User: The target is an integrase/recombinase from Alphaproteobacteria, possibly just one domain: MLSKLLADHAALRQALGFKFRTPGILLRNFVAYAQERGDRHITQARVQEWALLAPSPEQRRSRLLAVRRFAIALHAEDPLNDVPPADLSGGRDIGGALRLL

The starting minibinder is: MDKKELKKEFDKLTKGLIKDLERDVSKVKSEEAVEKIKKEYARKMREKAKEIKKKISAGLEGLYEDLKEDMEEYFIVAVIKILKKKRKKR

In silico complex, binder last:
Amino acid sequence: MLSKLLADHAALRQALGFKFRTPGILLRNFVAYAQERGDRHITQARVQEWALLAPSPEQRRSRLLAVRRFAIALHAEDPLNDVPPADLSGGRDIGGALRLL
Amino acid sequence: MDKKELKKEFDKLTKGLIKDLERDVSKVKSEEAVEKIKKEYARKMREKAKEIKKKISAGLEGLYEDLKEDMEEYFIVAVIKILKKKRKKR
Repeated sequence: MLSKLLADHAALRQALGFKFRTPGILLRNFVAYAQERGDRHITQARVQEWALLAPSPEQRRSRLLAVRRFAIALHAEDPLNDVPPADLSGGRDIGGALRLL
Repeated sequence: MDKKELKKEFDKLTKGLIKDLERDVSKVKSEEAVEKIKKEYARKMREKAKEIKKKISAGLEGLYEDLKEDMEEYFIVAVIKILKKKRKKR
């Protein structure tokens, strides 16, 4: 289910001419991780588990940002999907100006 | 262009394009017309992002890419919401 939603998301981005190479690699890894554990929706707990597997703060941040952007799109279709916070420590935003929906 | 100006430019661009997208899509009924409008605004977004890139100060390339990614996701969310609304009216 999540894998189909990721494929649909990637197809939409490509149809609009938006690049998806690096986020797509991270998201395929996340979706495999979550689906192996029985998830049908994005959960904050699973995202945090998965992001913390990365060895550096920079890699963990990249993981969170990639999933958060995907999660915002999925949440717009189905509110059962969580939208994780911008960082694991809470409170700090990655860019400020565009985080409002 | 400095860091604060870059953030403001992307915020203005994102809000303006989404507002115009929503307005133009509301005036059409066919799926074909909606698709043309979506692609036109996505093209405009890419072109204006390139214009912004020409103006950034050295060292801001990473922030530029992050803000562009955020803008693209906001645009995609706006498209999803539009399509969801049109499905509900049938």

Where do they meet?

Reply: The binder's third helix lies across a helical target surface that includes Leu12, Arg13, Arg69, Ile72, Ala73, Ala76 and Glu77. Its second helix meets the target's Leu16, Gly17 and Phe18, and the target's tail, around Leu98, borders the site. All structures and binding changes here are computed, with none confirmed by measurement.

User: In the binder, Arg46 hydrogen-bonds to the backbone of target Leu16 and touches Gly17 and Phe18. Tyr74 rests on target Leu98 and bonds to its backbone, while Leu83 has no steady partner. If Arg46Ile + Tyr74Leu + Leu83Lys were the only difference, would binding stay the same?

Reply: No, it is predicted to increase, making this the current lead. Ile46 still touches target Gly17 and Phe18, Leu74 meets target Ala97 and Leu100, and Lys83 stays free. Nonpolar contact may make up for the lost hydrogen bonds, though no single change can take the credit.

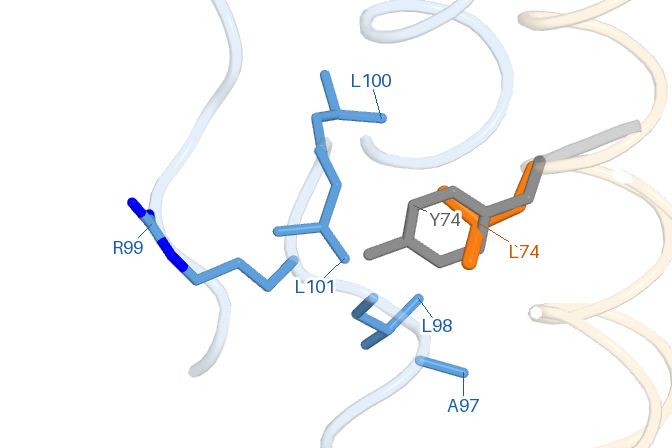
Tyr74Leu beside target Ala97, Leu98 and Leu100, with the old side chain gray, the new one orange and target residues blue. Dashes in these pictures mark polar contacts in a single prediction; only those that persist from model to model count as bonds in the text.

User: Binder Ile46 and Leu74 hold those contacts, and Glu72 forms a salt bridge with target Arg13 while touching Phe18. Would swapping in Ile46Ser + Glu72Tyr + Leu74Val be an upgrade?

Reply: No, a predicted downgrade. Ser46 only grazes target Phe18, Tyr72 keeps that ring but loses the bridge, and Val74 has no steady contact. Shorter side chains and the missing charge could each contribute.

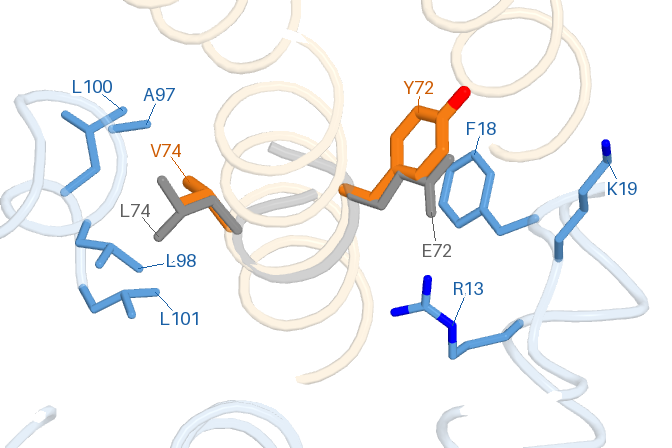
Glu72Tyr and Leu74Val with target Arg13, Phe18, Ala97 and Leu100.

User: Binder Ala42 sits against target Leu16 and Phe18, and Asp70 pairs with target Arg69 and touches Leu98. Would Ala42Met + Asp70Gln likely compromise the hold?

Reply: Yes, severely, by prediction. No reliable bound arrangement emerges, so there are no new contacts to read. Crowding by methionine or loss of the charge pair might be responsible.

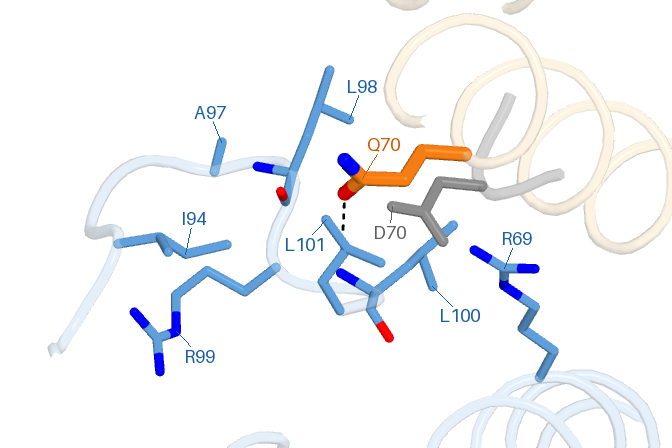
Asp70Gln near target Arg69 and Leu98.

User: Binder Ala42 meets target Leu16 and Phe18, while Glu72 and Glu73 both bridge to target Arg13. Ala42Leu + Glu72Ala + Glu73Val: keep or toss?

Reply: Toss; predicted binding is far worse. Both bridges vanish, the binder shifts, and its Leu42, Ile46, Phe75 and Ile76 all lose target Phe18. Extra bulk at 42 may pry that patch apart, but the charge losses confound this.

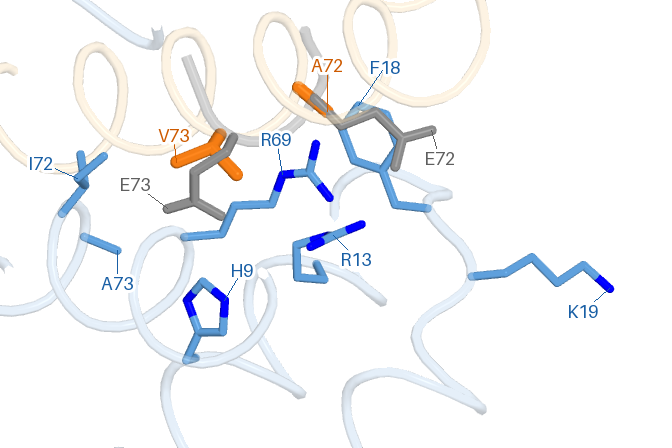
Glu73Val and Glu72Ala with target Arg13, Phe18 and Arg69.

User: Binder Asp70 pairs with target Arg69, Val77 touches target Ile72, and Val79 touches target Leu12. Tell me if Asp70Ile + Val77Tyr + Val79Ile compromises binding.

Reply: Yes, a large loss is predicted. Ile70 trades the bridge for contact with the target's tail, Tyr77 reaches target Ile72, Ala76 and Leu101, and Ile79 only brushes target Leu12. The added nonpolar surface apparently cannot offset the lost charge or possible crowding.

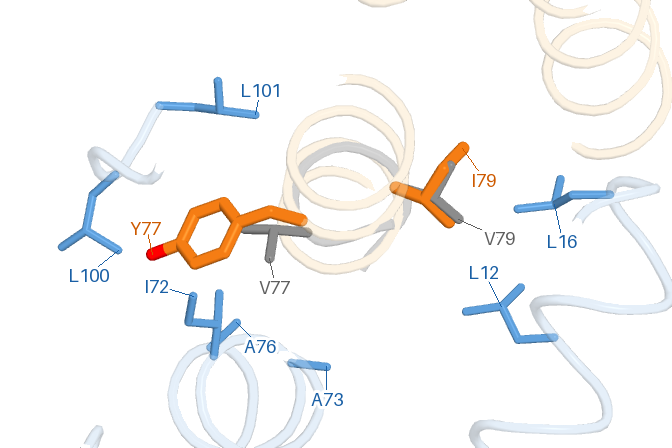
Val77Tyr and Val79Ile among target Leu12, Ile72, Ala76 and Leu101.

User: Binder Lys7 has no steady partner, and Ile76 lies against target Leu12, Arg13 and Phe18. What is the net effect of Lys7Arg + Ile76Thr?

Reply: A predicted gain, and both changes enter the current lead. Arg7 skims target Asp93, and Thr76 keeps Leu12. Binder Glu73 gains a hydrogen bond to target His9, while Val77 and Val79 pick up target Ala73 and Leu16. The smaller threonine may let the helix settle closer, though its effect is not isolated.

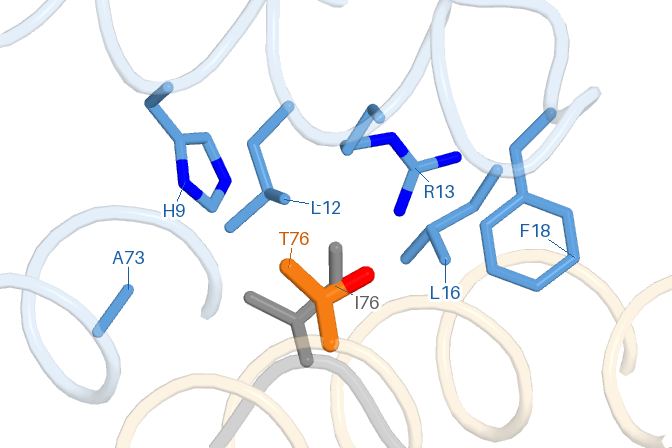
Ile76Thr beside target His9, Leu12, Arg13 and Phe18.

User: Binder Asp11 lightly touches target Gly96 and Ala97. With Asp11Ser alone, would binding remain the same?

Reply: No, it is expected to increase, so Ser11 joins the current lead. Serine only grazes target Leu100, but binder Lys3 and Arg7 now meet target Leu98, and Arg7 bonds to the Arg99 backbone. Removing a charge beside this largely nonpolar tail may help it nestle in.

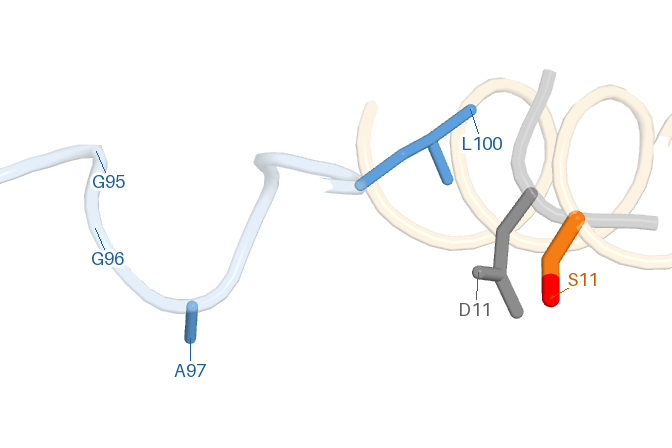
Asp11Ser near target Gly96, Ala97 and Leu100.

User: Binder Lys3 and Arg7 make those tail contacts, and Lys38 brushes target Leu16. Would Lys3Val + Arg7Tyr + Lys38Ile be an upgrade?

Reply: No, more of a wash in the predictions, so the current lead stays. Tyr7 lies against target Leu98 and Leu100 without the backbone bond, while Val3 and Ile38 scarcely reach the target. That bond seems replaceable.

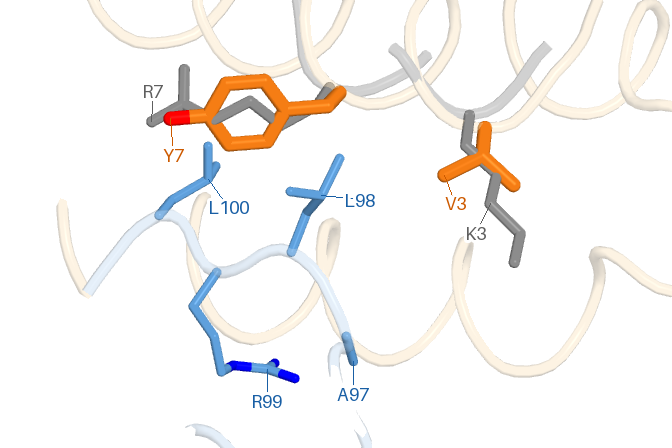
Arg7Tyr and Lys3Val with target Leu98, Arg99 and Leu100.

User: Neither Ala49 nor Gly62 of the binder steadily touches the target. Would Ala49Thr + Gly62Arg likely compromise the hold?

Reply: Yes, the modelled hold weakens. Thr49 stays out of contact, while Arg62 bridges to target Glu58 but also approaches target Arg61. Repulsion may outweigh the new pair, or either change may disturb the binder's own fold.

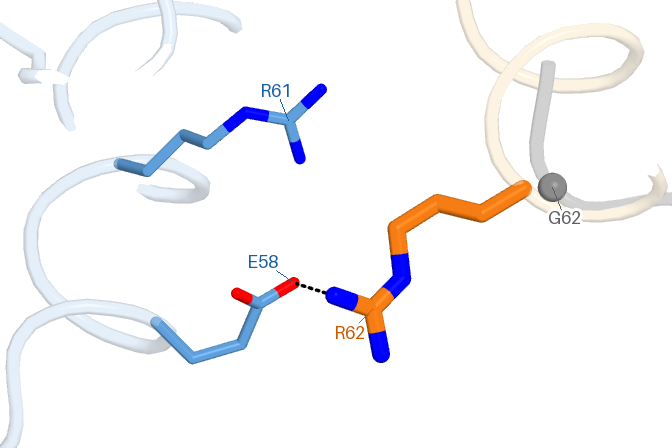
Gly62Arg near target Glu58 and Arg61.

User: Binder Arg7 holds the target's tail. Asp70 pairs with target Arg69, bonds to the Leu100 backbone and touches Leu101. Arg7Glu + Asp70Phe: keep or toss?

Reply: Toss; computed binding falls sharply. Glu7 meets target Ala97, and Phe70 touches target Arg69, Leu98 and Leu101 but can make neither polar bond. Every variant replacing Asp70 so far fares much worse, which suggests it matters, though other changes always accompany it.

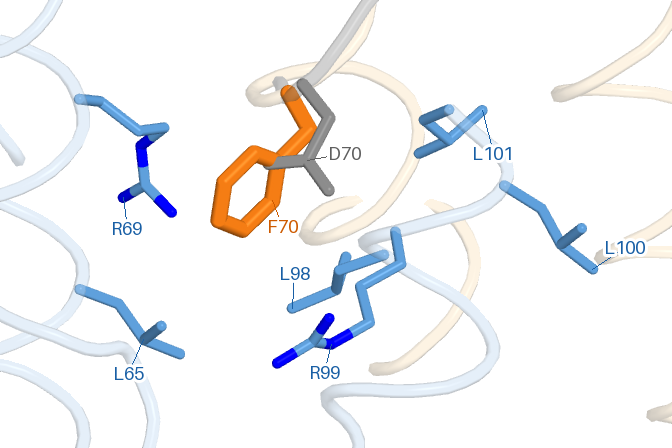
Asp70Phe among target Arg69, Leu98, Leu100 and Leu101.

User: Binder Glu72 bridges to target Arg13 and touches Phe18. Tell me if Glu72Phe compromises binding.

Reply: Yes, binding is predicted to suffer. Phe72 keeps target Phe18 but forfeits the bridge. This single change suggests an aromatic ring cannot replace the acid, consistent with the earlier tyrosine and alanine variants.

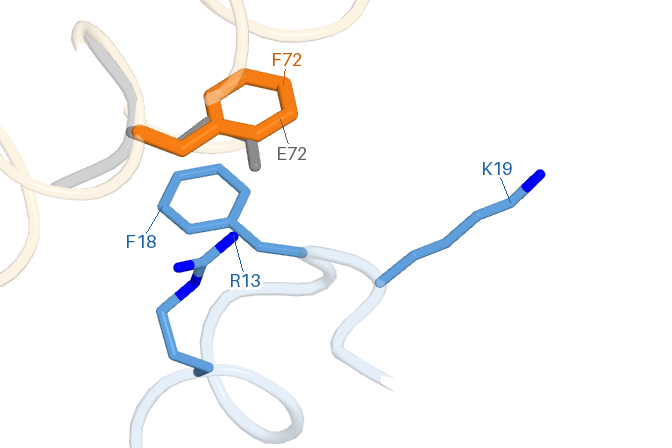
Glu72Phe beside target Arg13 and Phe18.

User: Binder Thr76 rests against target Leu12 and Arg13. What is the net effect of Thr76Gln?

Reply: A large predicted loss, even though Gln76 keeps both contacts and hydrogen-bonds to the side chain and backbone of target His9. The local contacts don't explain it. Perhaps this spot prefers a compact residue, which would also fit threonine succeeding isoleucine.

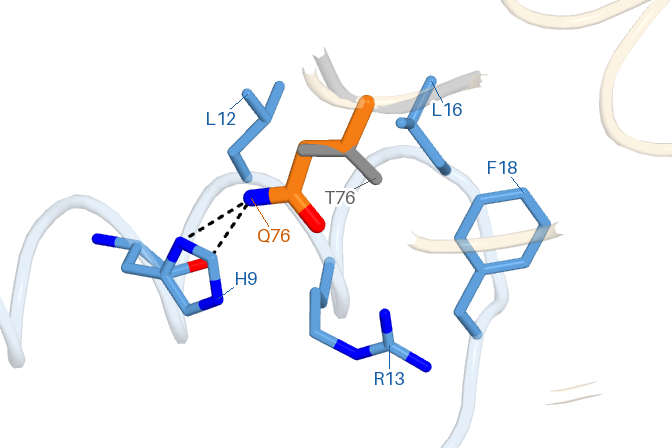
Thr76Gln with target His9, Leu12 and Arg13.

User: Binder Ile46 covers target Gly17 and Phe18. Glu73 bonds to target His9, pairs with Arg13 and touches Arg69 and Leu101. With Ile46Val + Glu73Lys, would binding remain the same?

Reply: No, it is predicted to drop steeply, and the complex can no longer be modelled with confidence. Lysine near the target's Arg13 and Arg69 plausibly causes repulsion, although the shorter valine may contribute.

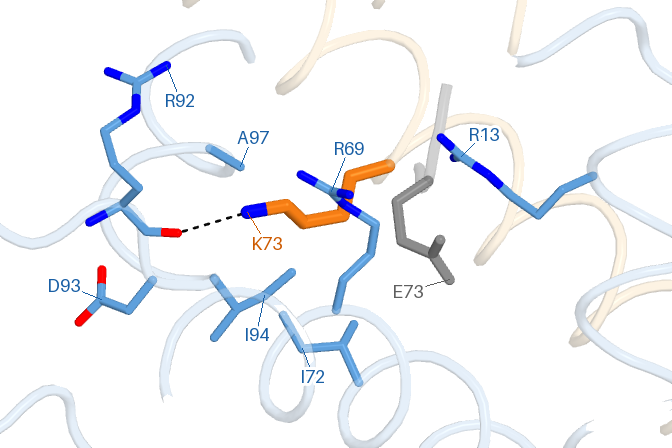
Glu73Lys near target Arg13 and Arg69.

User: Binder Ile46 again starts against target Gly17 and Phe18, and Lys81 grazes target Ala76. Would Ile46Phe + Lys81Arg be an upgrade?

Reply: No, a major predicted downgrade. Neither new side chain keeps a steady target contact. Since Lys81 contributed little contact, a poorly fitting ring at 46 is the likelier cause, but that remains an inference.

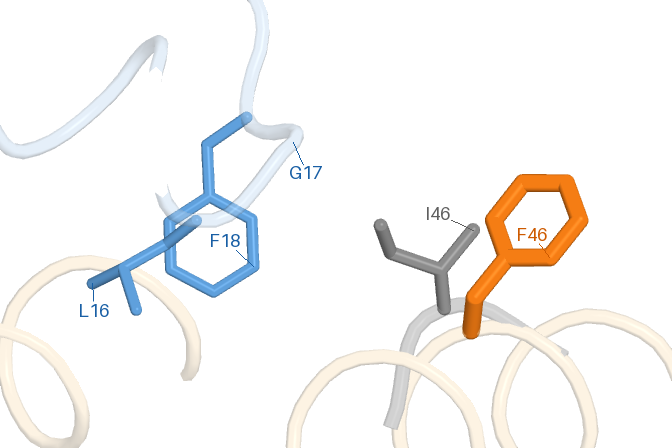
Ile46Phe beside target Leu16, Gly17 and Phe18.

User: Binder Lys84 hydrogen-bonds to the backbone of target Ala76. Would Lys84Arg likely compromise the hold?

Reply: Yes, a weaker hold is expected. Arg84 loses the bond and only skims target Ala76 and Glu77. Charge alone seems insufficient; lysine's smaller tip may suit that backbone oxygen better.

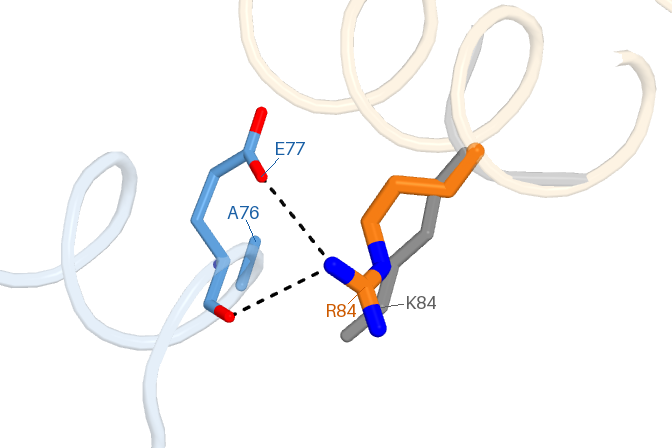
Lys84Arg near target Ala76 and Glu77.

User: Starting from that same lysine bond to target Ala76, Lys84Glu: keep or toss?

Reply: Toss; predicted binding is much worse. Glu84 cannot donate the hydrogen bond and places a negative charge near target Glu77. That repulsion probably explains why it costs more than arginine.

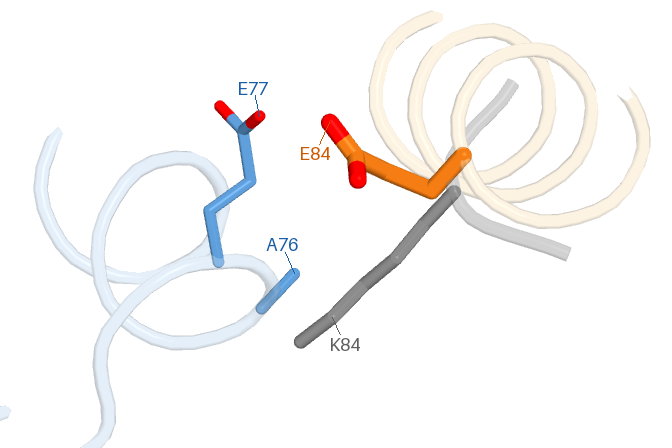
Lys84Glu near target Ala76 and Glu77.

User: Binder Glu73 has its polar links to target His9 and Arg13. Tell me if Glu73Val alone compromises binding.

Reply: No, predicted binding is about intact, though the current lead stays. Val73 gives up those links and lies against target Arg69 and Ile72, which may compensate. The earlier loss with Ala42Leu + Glu72Ala + Glu73Val therefore probably depended on the other changes.

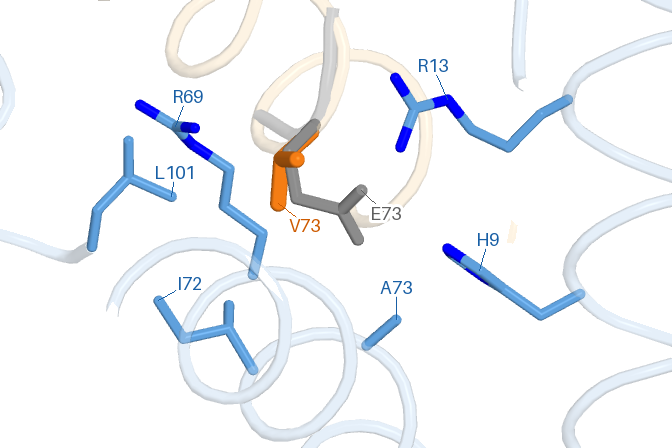
Glu73Val among target His9, Arg13, Arg69 and Ile72.

User: Binder Arg7 holds target Leu98 and Arg99, and Glu73 links to target His9 and Arg13. What is the net effect of Arg7Lys + Glu73Ser?

Reply: Essentially none is predicted, so neither is carried forward. Lys7 has no steady partner, while Ser73 hydrogen-bonds to target Arg13 and touches Arg69. Binder Lys3 and Arg7 lose the tail in neutral and weakened variants alike, so those contacts are a poor guide to the outcome.

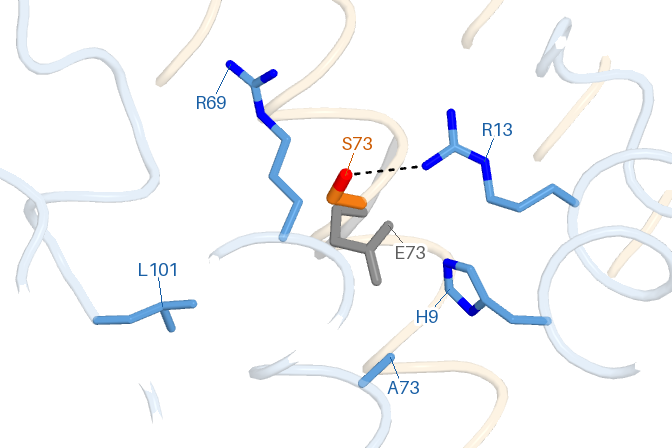
Glu73Ser with target His9, Arg13 and Arg69.

User: Which design comes out best overall?

Reply: The one carrying Lys7Arg + Asp11Ser + Arg46Ile + Tyr74Leu + Ile76Thr + Leu83Lys. Its interface is modelled confidently, and it is predicted to bind far better than the start: MDKKELRKEFSKLTKGLIKDLERDVSKVKSEEAVEKIKKEYARKMIEKAKEIKKKISAGLEGLYEDLKEDMEELFTVAVIKIKKKKRKKR

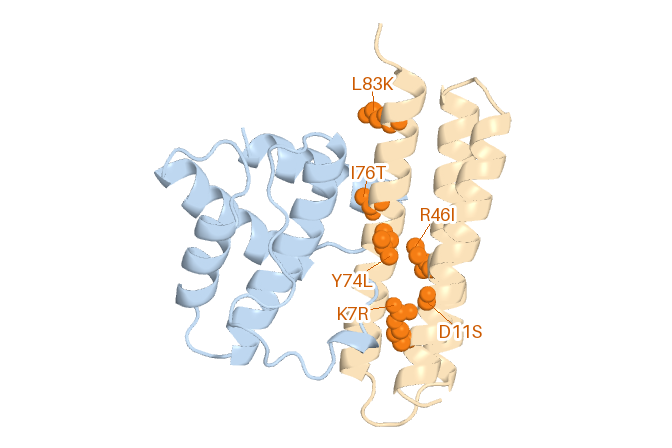
The whole final complex, with the target pale blue, the binder pale orange and side chains that differ from the start as orange spheres.

User: So what does this target want from a binder?

Reply: The predictions favor well-fitted nonpolar contacts flanked by specific charges. Binder Ala42, Ile46 and Phe75 cover the target's Leu16 to Phe18 patch. Binder Val77, Val79 and Ile80 line the target's helices, and Leu74 meets its tail.

Single changes support an acid at binder position 72 facing target Arg13, compact threonine at 76, lysine at 84 for the target's Ala76 backbone, and serine over aspartate at 11. Combined changes suggest keeping binder Asp70 opposite target Arg69, a small residue at 42 and isoleucine at 46. Binder position 73 tolerates valine or serine, and position 7 accepts some variety.

The predictions argue against extra bulk at binder positions 42 and 76, a ring at 46 or 72, an acid near target Glu77, and probably positive charges beside the target's arginines.